Engineer: The target is a lipoprotein from Cupriavidus, with this sequence: MLTTKLVPALMAISLTACAVTADAGEKTLTGNIQIKGNEPFPIVMMQTSQETWELIGLPIPEARALEGRQATVTGTVARAPGPNVWLPSLRVNGKAKPAQP

The starting minibinder is: SEQELKSIVNWIKEKIEDIKEYIKEEGPTEKLYKLGKKSLKNTVMDMVRSSKKLMKAVMKEFKKEMKKFKKDFKKMLKEAKQQ

Modelled complex:
Amino acid sequence: MLTTKLVPALMAISLTACAVTADAGEKTLTGNIQIKGNEPFPIVMMQTSQETWELIGLPIPEARALEGRQATVTGTVARAPGPNVWLPSLRVNGKAKPAQP
Amino acid sequence: SEQELKSIVNWIKEKIEDIKEYIKEEGPTEKLYKLGKKSLKNTVMDMVRSSKKLMKAVMKEFKKEMKKFKKDFKKMLKEAKQQ
């Protein structure tokens, strides 16, 4: 049975299998933020040490503040990496944070 | 490879649907349609530019998807004018 607990520090308990559970597709990525395309249709990406991910739902002003810098983001996997997936994607569910040097 | 091309084409289709949704919410105009098409084209070309063979195959499929997108945009524009 998959764990039924939220992150202990929050004392909130959630059961499995939704976008807010810690186990179900939640992922933290660290890498360089890149913005491709033109307004109003930018595409936000993160180049990690392993592969490039598309970031969905990161507000554009926040992405521009971090553009070209190392950052850490957390979110729900929307398009998982795999042999038939050209560009995996993460749906960001919080603020991106600068990575410390 | 054929699997990589298929994955890229599926990504293009997904982005076209995203662009169509944005245009519909903002009110379809020829300007937004042309910006969406150009922005997607430039992004795709930039992402596959390391392989001329892959780029040629991707751009061939991109043209096919743009014909479909144009038809969808014209329908949206006609419906918006009718209110």

Analyst: Every structure and binding outcome here comes from computation rather than experiment.

Engineer: The first candidate is G36V, in the binder's second helix, where the glycine only grazes target F41. Is it likely to gain or lose affinity?

Analyst: Likely to lose it. The valine rests against F41 and binder Q3 gains a hydrogen bond to target N84, but binder S7, Y22 and S39 each lose a contact. The added bulk may nudge the binder out of position.

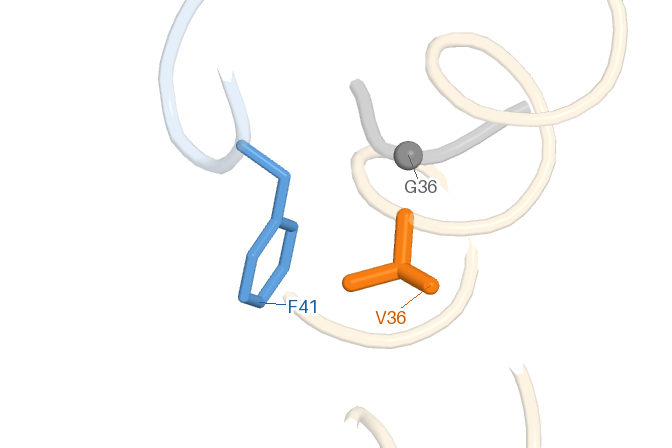
G36V beside target F41, with the old side chain in gray, the new one in orange and target residues in blue. The close-ups each come from a single predicted structure, whose polar contacts are dashed; the text counts only contacts that most of the models share.

Engineer: Binder K15, in the first helix, forms a salt bridge with target E54 but also sits near the positive target R79. Does K15S make a weaker binder?

Analyst: Yes, weaker in the prediction, with no reliable placement on the target. Serine is short and uncharged, so losing the bridge probably outweighs any relief from repulsion.

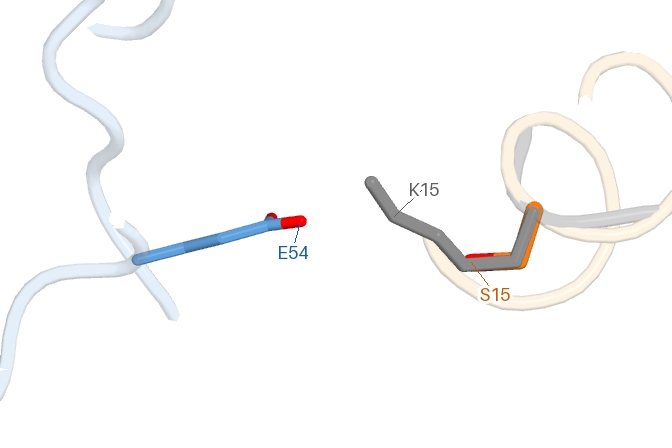
K15S laid onto the earlier design's pose, with target E54.

Engineer: Binder M47, in the second helix, lies against target M45, W86 and L87. Is the interaction likely to be reinforced by M47I?

Analyst: No, likely left as is, so the baseline, our best design so far, keeps methionine. Isoleucine holds M45 and W86 but misses L87, a contact that seems dispensable.

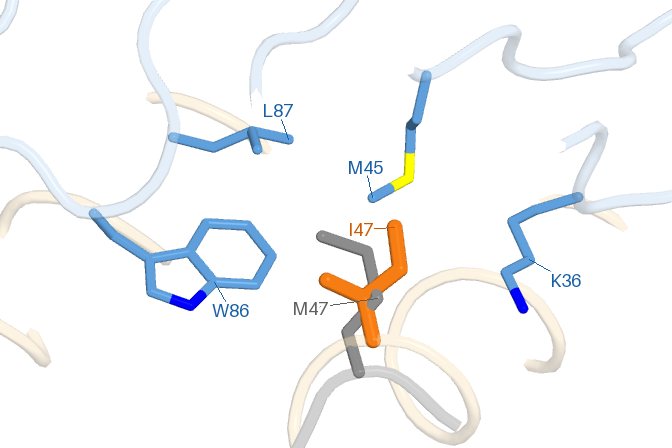
M47I with target K36, M45, W86 and L87.

Engineer: Next door, binder V48 touches target W86. Is V48A worse at binding than the baseline?

Analyst: No, they're predicted to be comparable, and valine stays. Alanine makes no lasting contact, while binder I23 and L32 reach target F41 and binder L35 reaches target P40. Those gains may offset the loss, or the valine may contribute little.

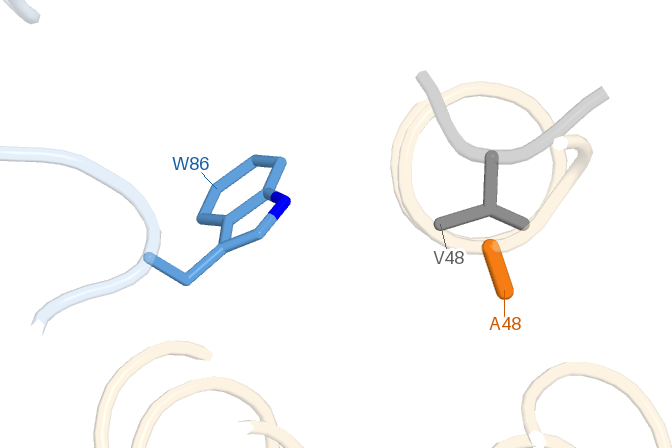
V48A with target W86.

Engineer: Binder Q3, early in the first helix, just brushes target N84. Is binding better after Q3E, or not?

Analyst: Not better; unchanged in the prediction, so we keep glutamine. Glutamate settles against N84, but that neutral partner offers its charge no salt bridge.

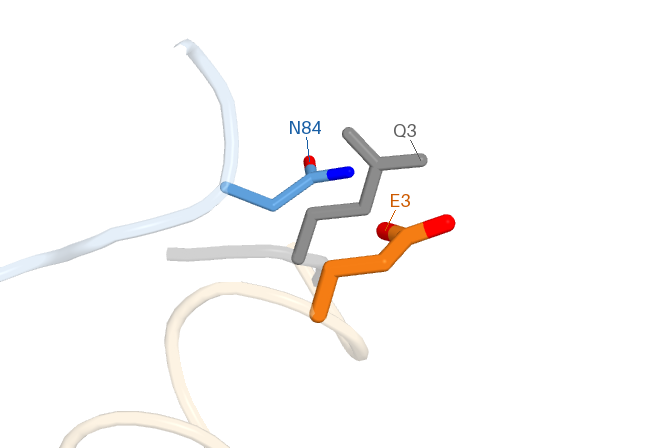
Q3E with target N84.

Engineer: Binder I8, along the same helix, presses on target W86. What is the expected effect of I8D?

Analyst: It's expected to diminish binding, and no dependable bound arrangement emerges. Aspartate is costly to remove from water and favors helices poorly, so it's probably a bad substitute for a hydrocarbon against tryptophan.

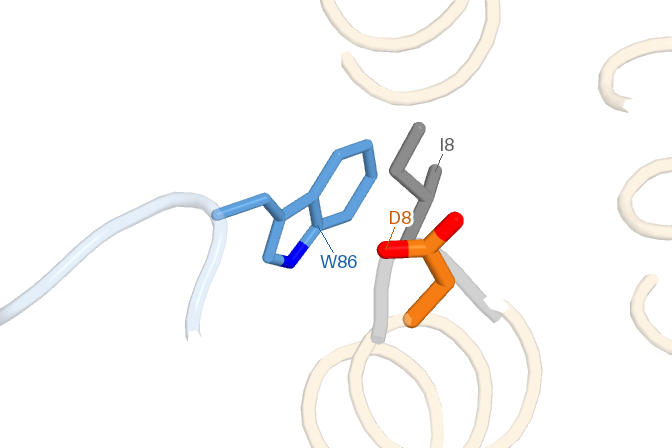
I8D with target W86.

Engineer: Binder K38, in the second helix, has no consistent contact with the target. Is K38Q likely to gain or lose affinity?

Analyst: Likely to gain, and it becomes the baseline. Glutamine only skims target N38, but binder L32, L35 and S39 gain contacts with target F41, P40 and G37 respectively, while binder M47 lets go of target L87. Removing the charge may help this helix settle against the target's loop.

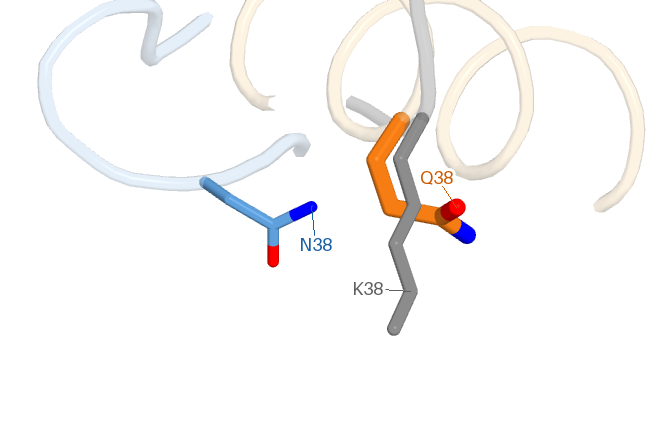
K38Q with target N38.

Engineer: Binder I19, in the first helix, leans on target F41. Does I19N weaken binding?

Analyst: Yes, it's predicted to be weaker. Asparagine still meets F41, but a polar amide is probably a poorer partner for that ring. Binder T43 and M47 also lose touch with target K36.

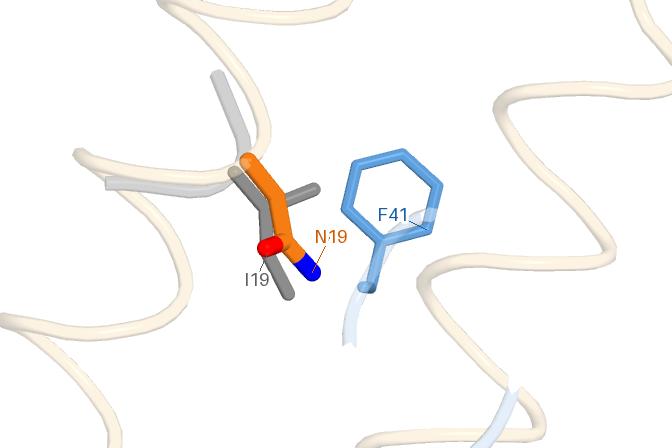
I19N with target F41.

Engineer: Back to binder K15 and its salt bridge with target E54. Is K15V likely to reinforce the interaction?

Analyst: No, likely to undermine it severely. Valine finds a hydrophobic contact with target I43, but that apparently cannot replace the charge pair, which serine also gave up.

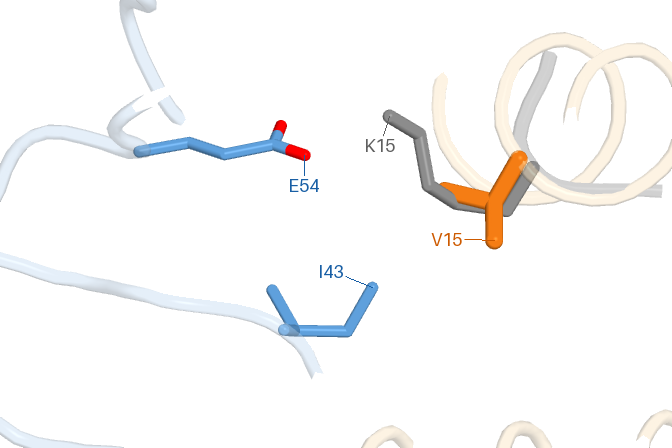
K15V with target I43 and E54.

Engineer: Binder L35, in the second helix, now covers target P40 and F41. Is L35A worse than the baseline?

Analyst: No, it's predicted to be better, and joins K38Q in the baseline. Alanine keeps F41 and gives up P40. No new contact explains the gain, though a small, helix-friendly residue may fit more comfortably against the loop.

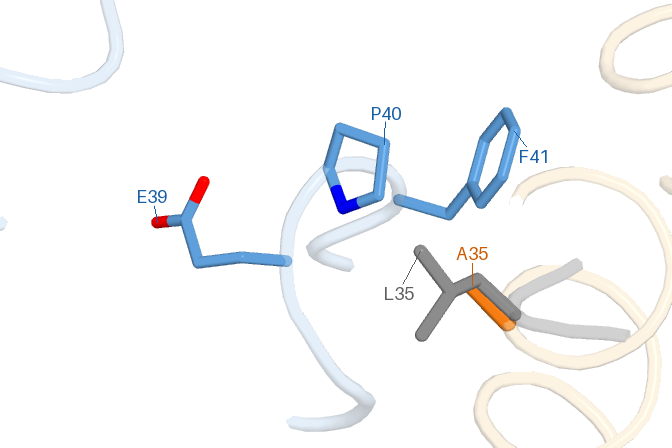
L35A with target E39, P40 and F41.

Engineer: Binder E25, in the first helix, makes no stable contact with the target. Is binding better after E25A, or not?

Analyst: It's worse, according to the prediction. Alanine makes no stable contact either, so the interface contacts don't account for this one.

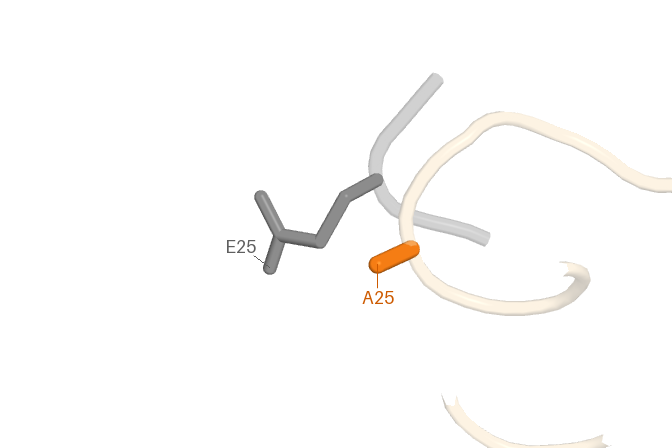
E25A, with no target residue close enough to draw.

Engineer: Binder M47 currently touches target M45 and W86. What effect is expected from M47E?

Analyst: Essentially none, so methionine remains. Glutamate keeps both contacts and adds a salt bridge with target K36. The bridge may only repay the cost of putting a charge beside hydrophobic groups. With isoleucine also comparable, this position looks tolerant.

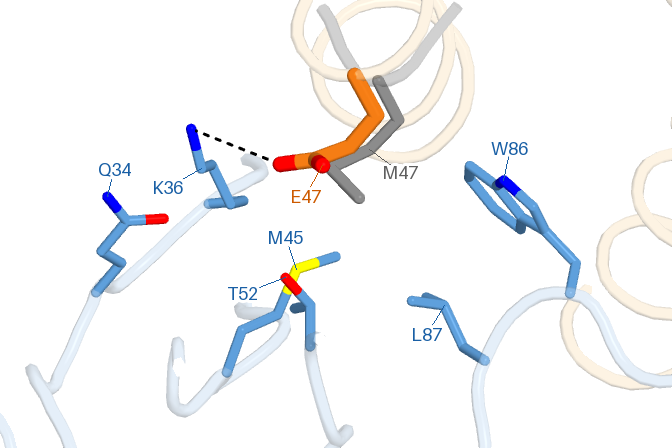
M47E with target Q34, K36, M45, T52, W86 and L87.

Engineer: Binder Q82, at the end of the third helix, doesn't engage the target. Would Q82N gain or lose affinity?

Analyst: Likely neither, and the baseline stands. Asparagine doesn't engage it either, and a conservative swap away from the interface probably changes little.

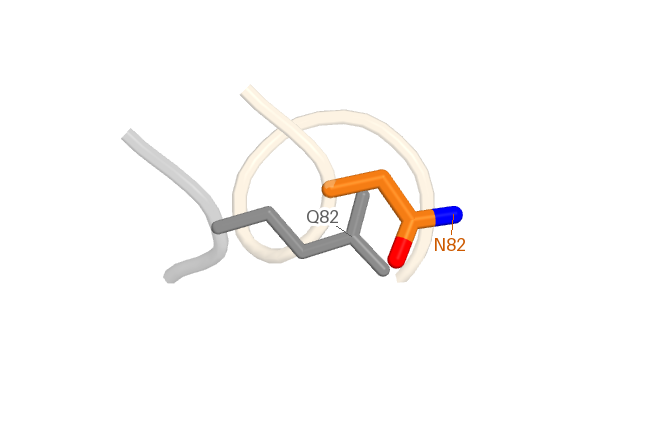
Q82N, with no target residue near enough to show.

Engineer: Binder A35 sits against target F41. Does A35Y make a weaker binder?

Analyst: Yes, far weaker in the prediction. Despite its size, tyrosine hardly meets F41. Binder S7 gains backbone hydrogen bonds to target N84 and W86, but the bonds from binder Q3 to target N84 and binder T43 to target G37 disappear. Alanine ahead of leucine, and far ahead of tyrosine, suggests there is little room here.

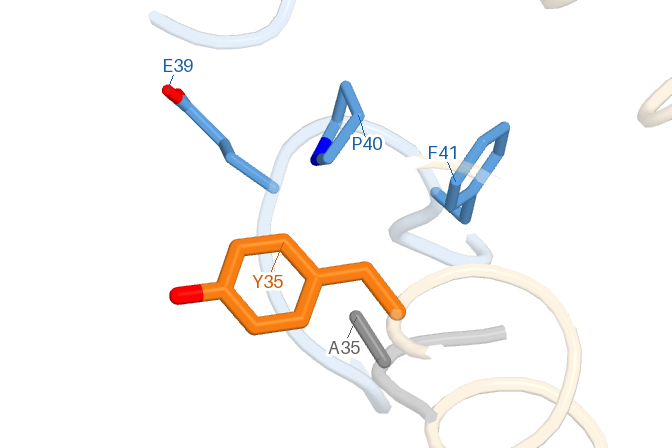
A35Y with target E39, P40 and F41.

Engineer: Is the interaction likely to be reinforced by K15N, a polar replacement for the binder lysine that pairs with target E54?

Analyst: No, likely undermined, and by a lot. Asparagine makes only glancing contact with target I43 and E54. Like serine and valine, it lacks both lysine's reach and its positive charge, which probably explains why all three fall short.

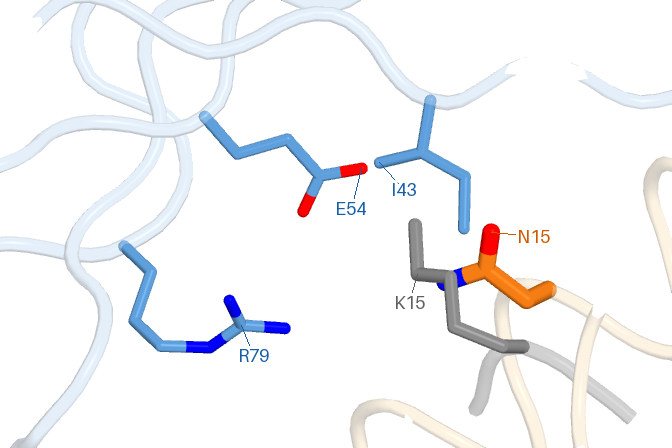
K15N with target I43, E54 and R79.

Engineer: Binder S39, in the second helix, nestles against target G37, N38 and F41, hydrogen bonding to the backbone of the latter two. Is S39I worse than the baseline?

Analyst: Yes, it's predicted to be much worse. Isoleucine touches target F41 and I43, but has no hydroxyl to make those bonds. Binder T43 and Q3 also lose their hydrogen bonds to target G37 and N84, suggesting that the larger side chain disturbs the wider fit.

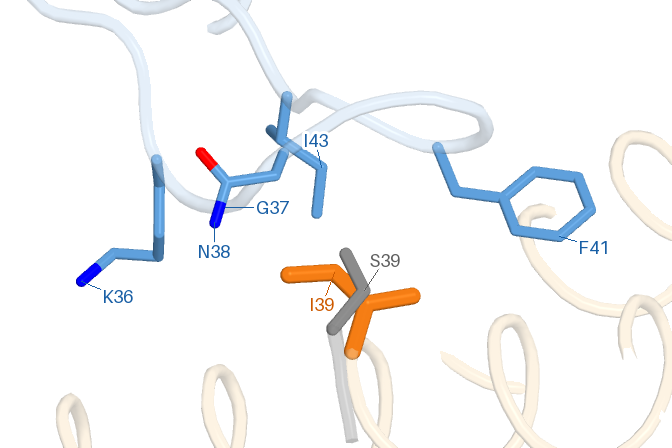
S39I with target K36, G37, N38, F41 and I43.

Engineer: Which design comes out best overall?

Analyst: The one carrying L35A/K38Q, which has a confidently modelled interface and is predicted to bind far better than the start: SEQELKSIVNWIKEKIEDIKEYIKEEGPTEKLYKAGKQSLKNTVMDMVRSSKKLMKAVMKEFKKEMKKFKKDFKKMLKEAKQQ

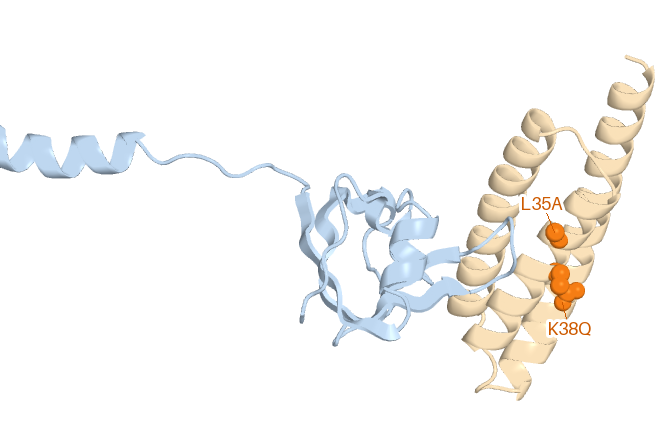
The whole final complex, with the target in pale blue, the binder in pale orange and the side chains that differ from the start as orange spheres.

Engineer: So what does this target want from a binder?

Analyst: The predictions favor hydrophobic cover for two aromatic loop residues, with binder I8 on target W86 and binder I19 on target F41. Binder W11 joins in at target I43, W86 and L87, and binder Y22 at target P40 and F41, though neither is varied here.

They also favor specific polar anchors: a long, positive side chain at binder 15 for target E54, and a small hydroxyl at binder 39 for the backbone of target N38 and F41. The salt bridges from binder E14 to target R79 and binder D46 to target K36 persist, but go untested.

Along the target's loop from G37 to F41, the predicted preference is for glycine at binder 36, alanine at 35 and glutamine over lysine at 38. Binder positions 3, 47, 48 and 82 tolerate the edits tried, while E25 is best kept for reasons that remain unclear. The changes to avoid, on these predictions, are added bulk at binder 35, 36 or 39, polar replacements at 8 or 19, and giving up the lysine at 15.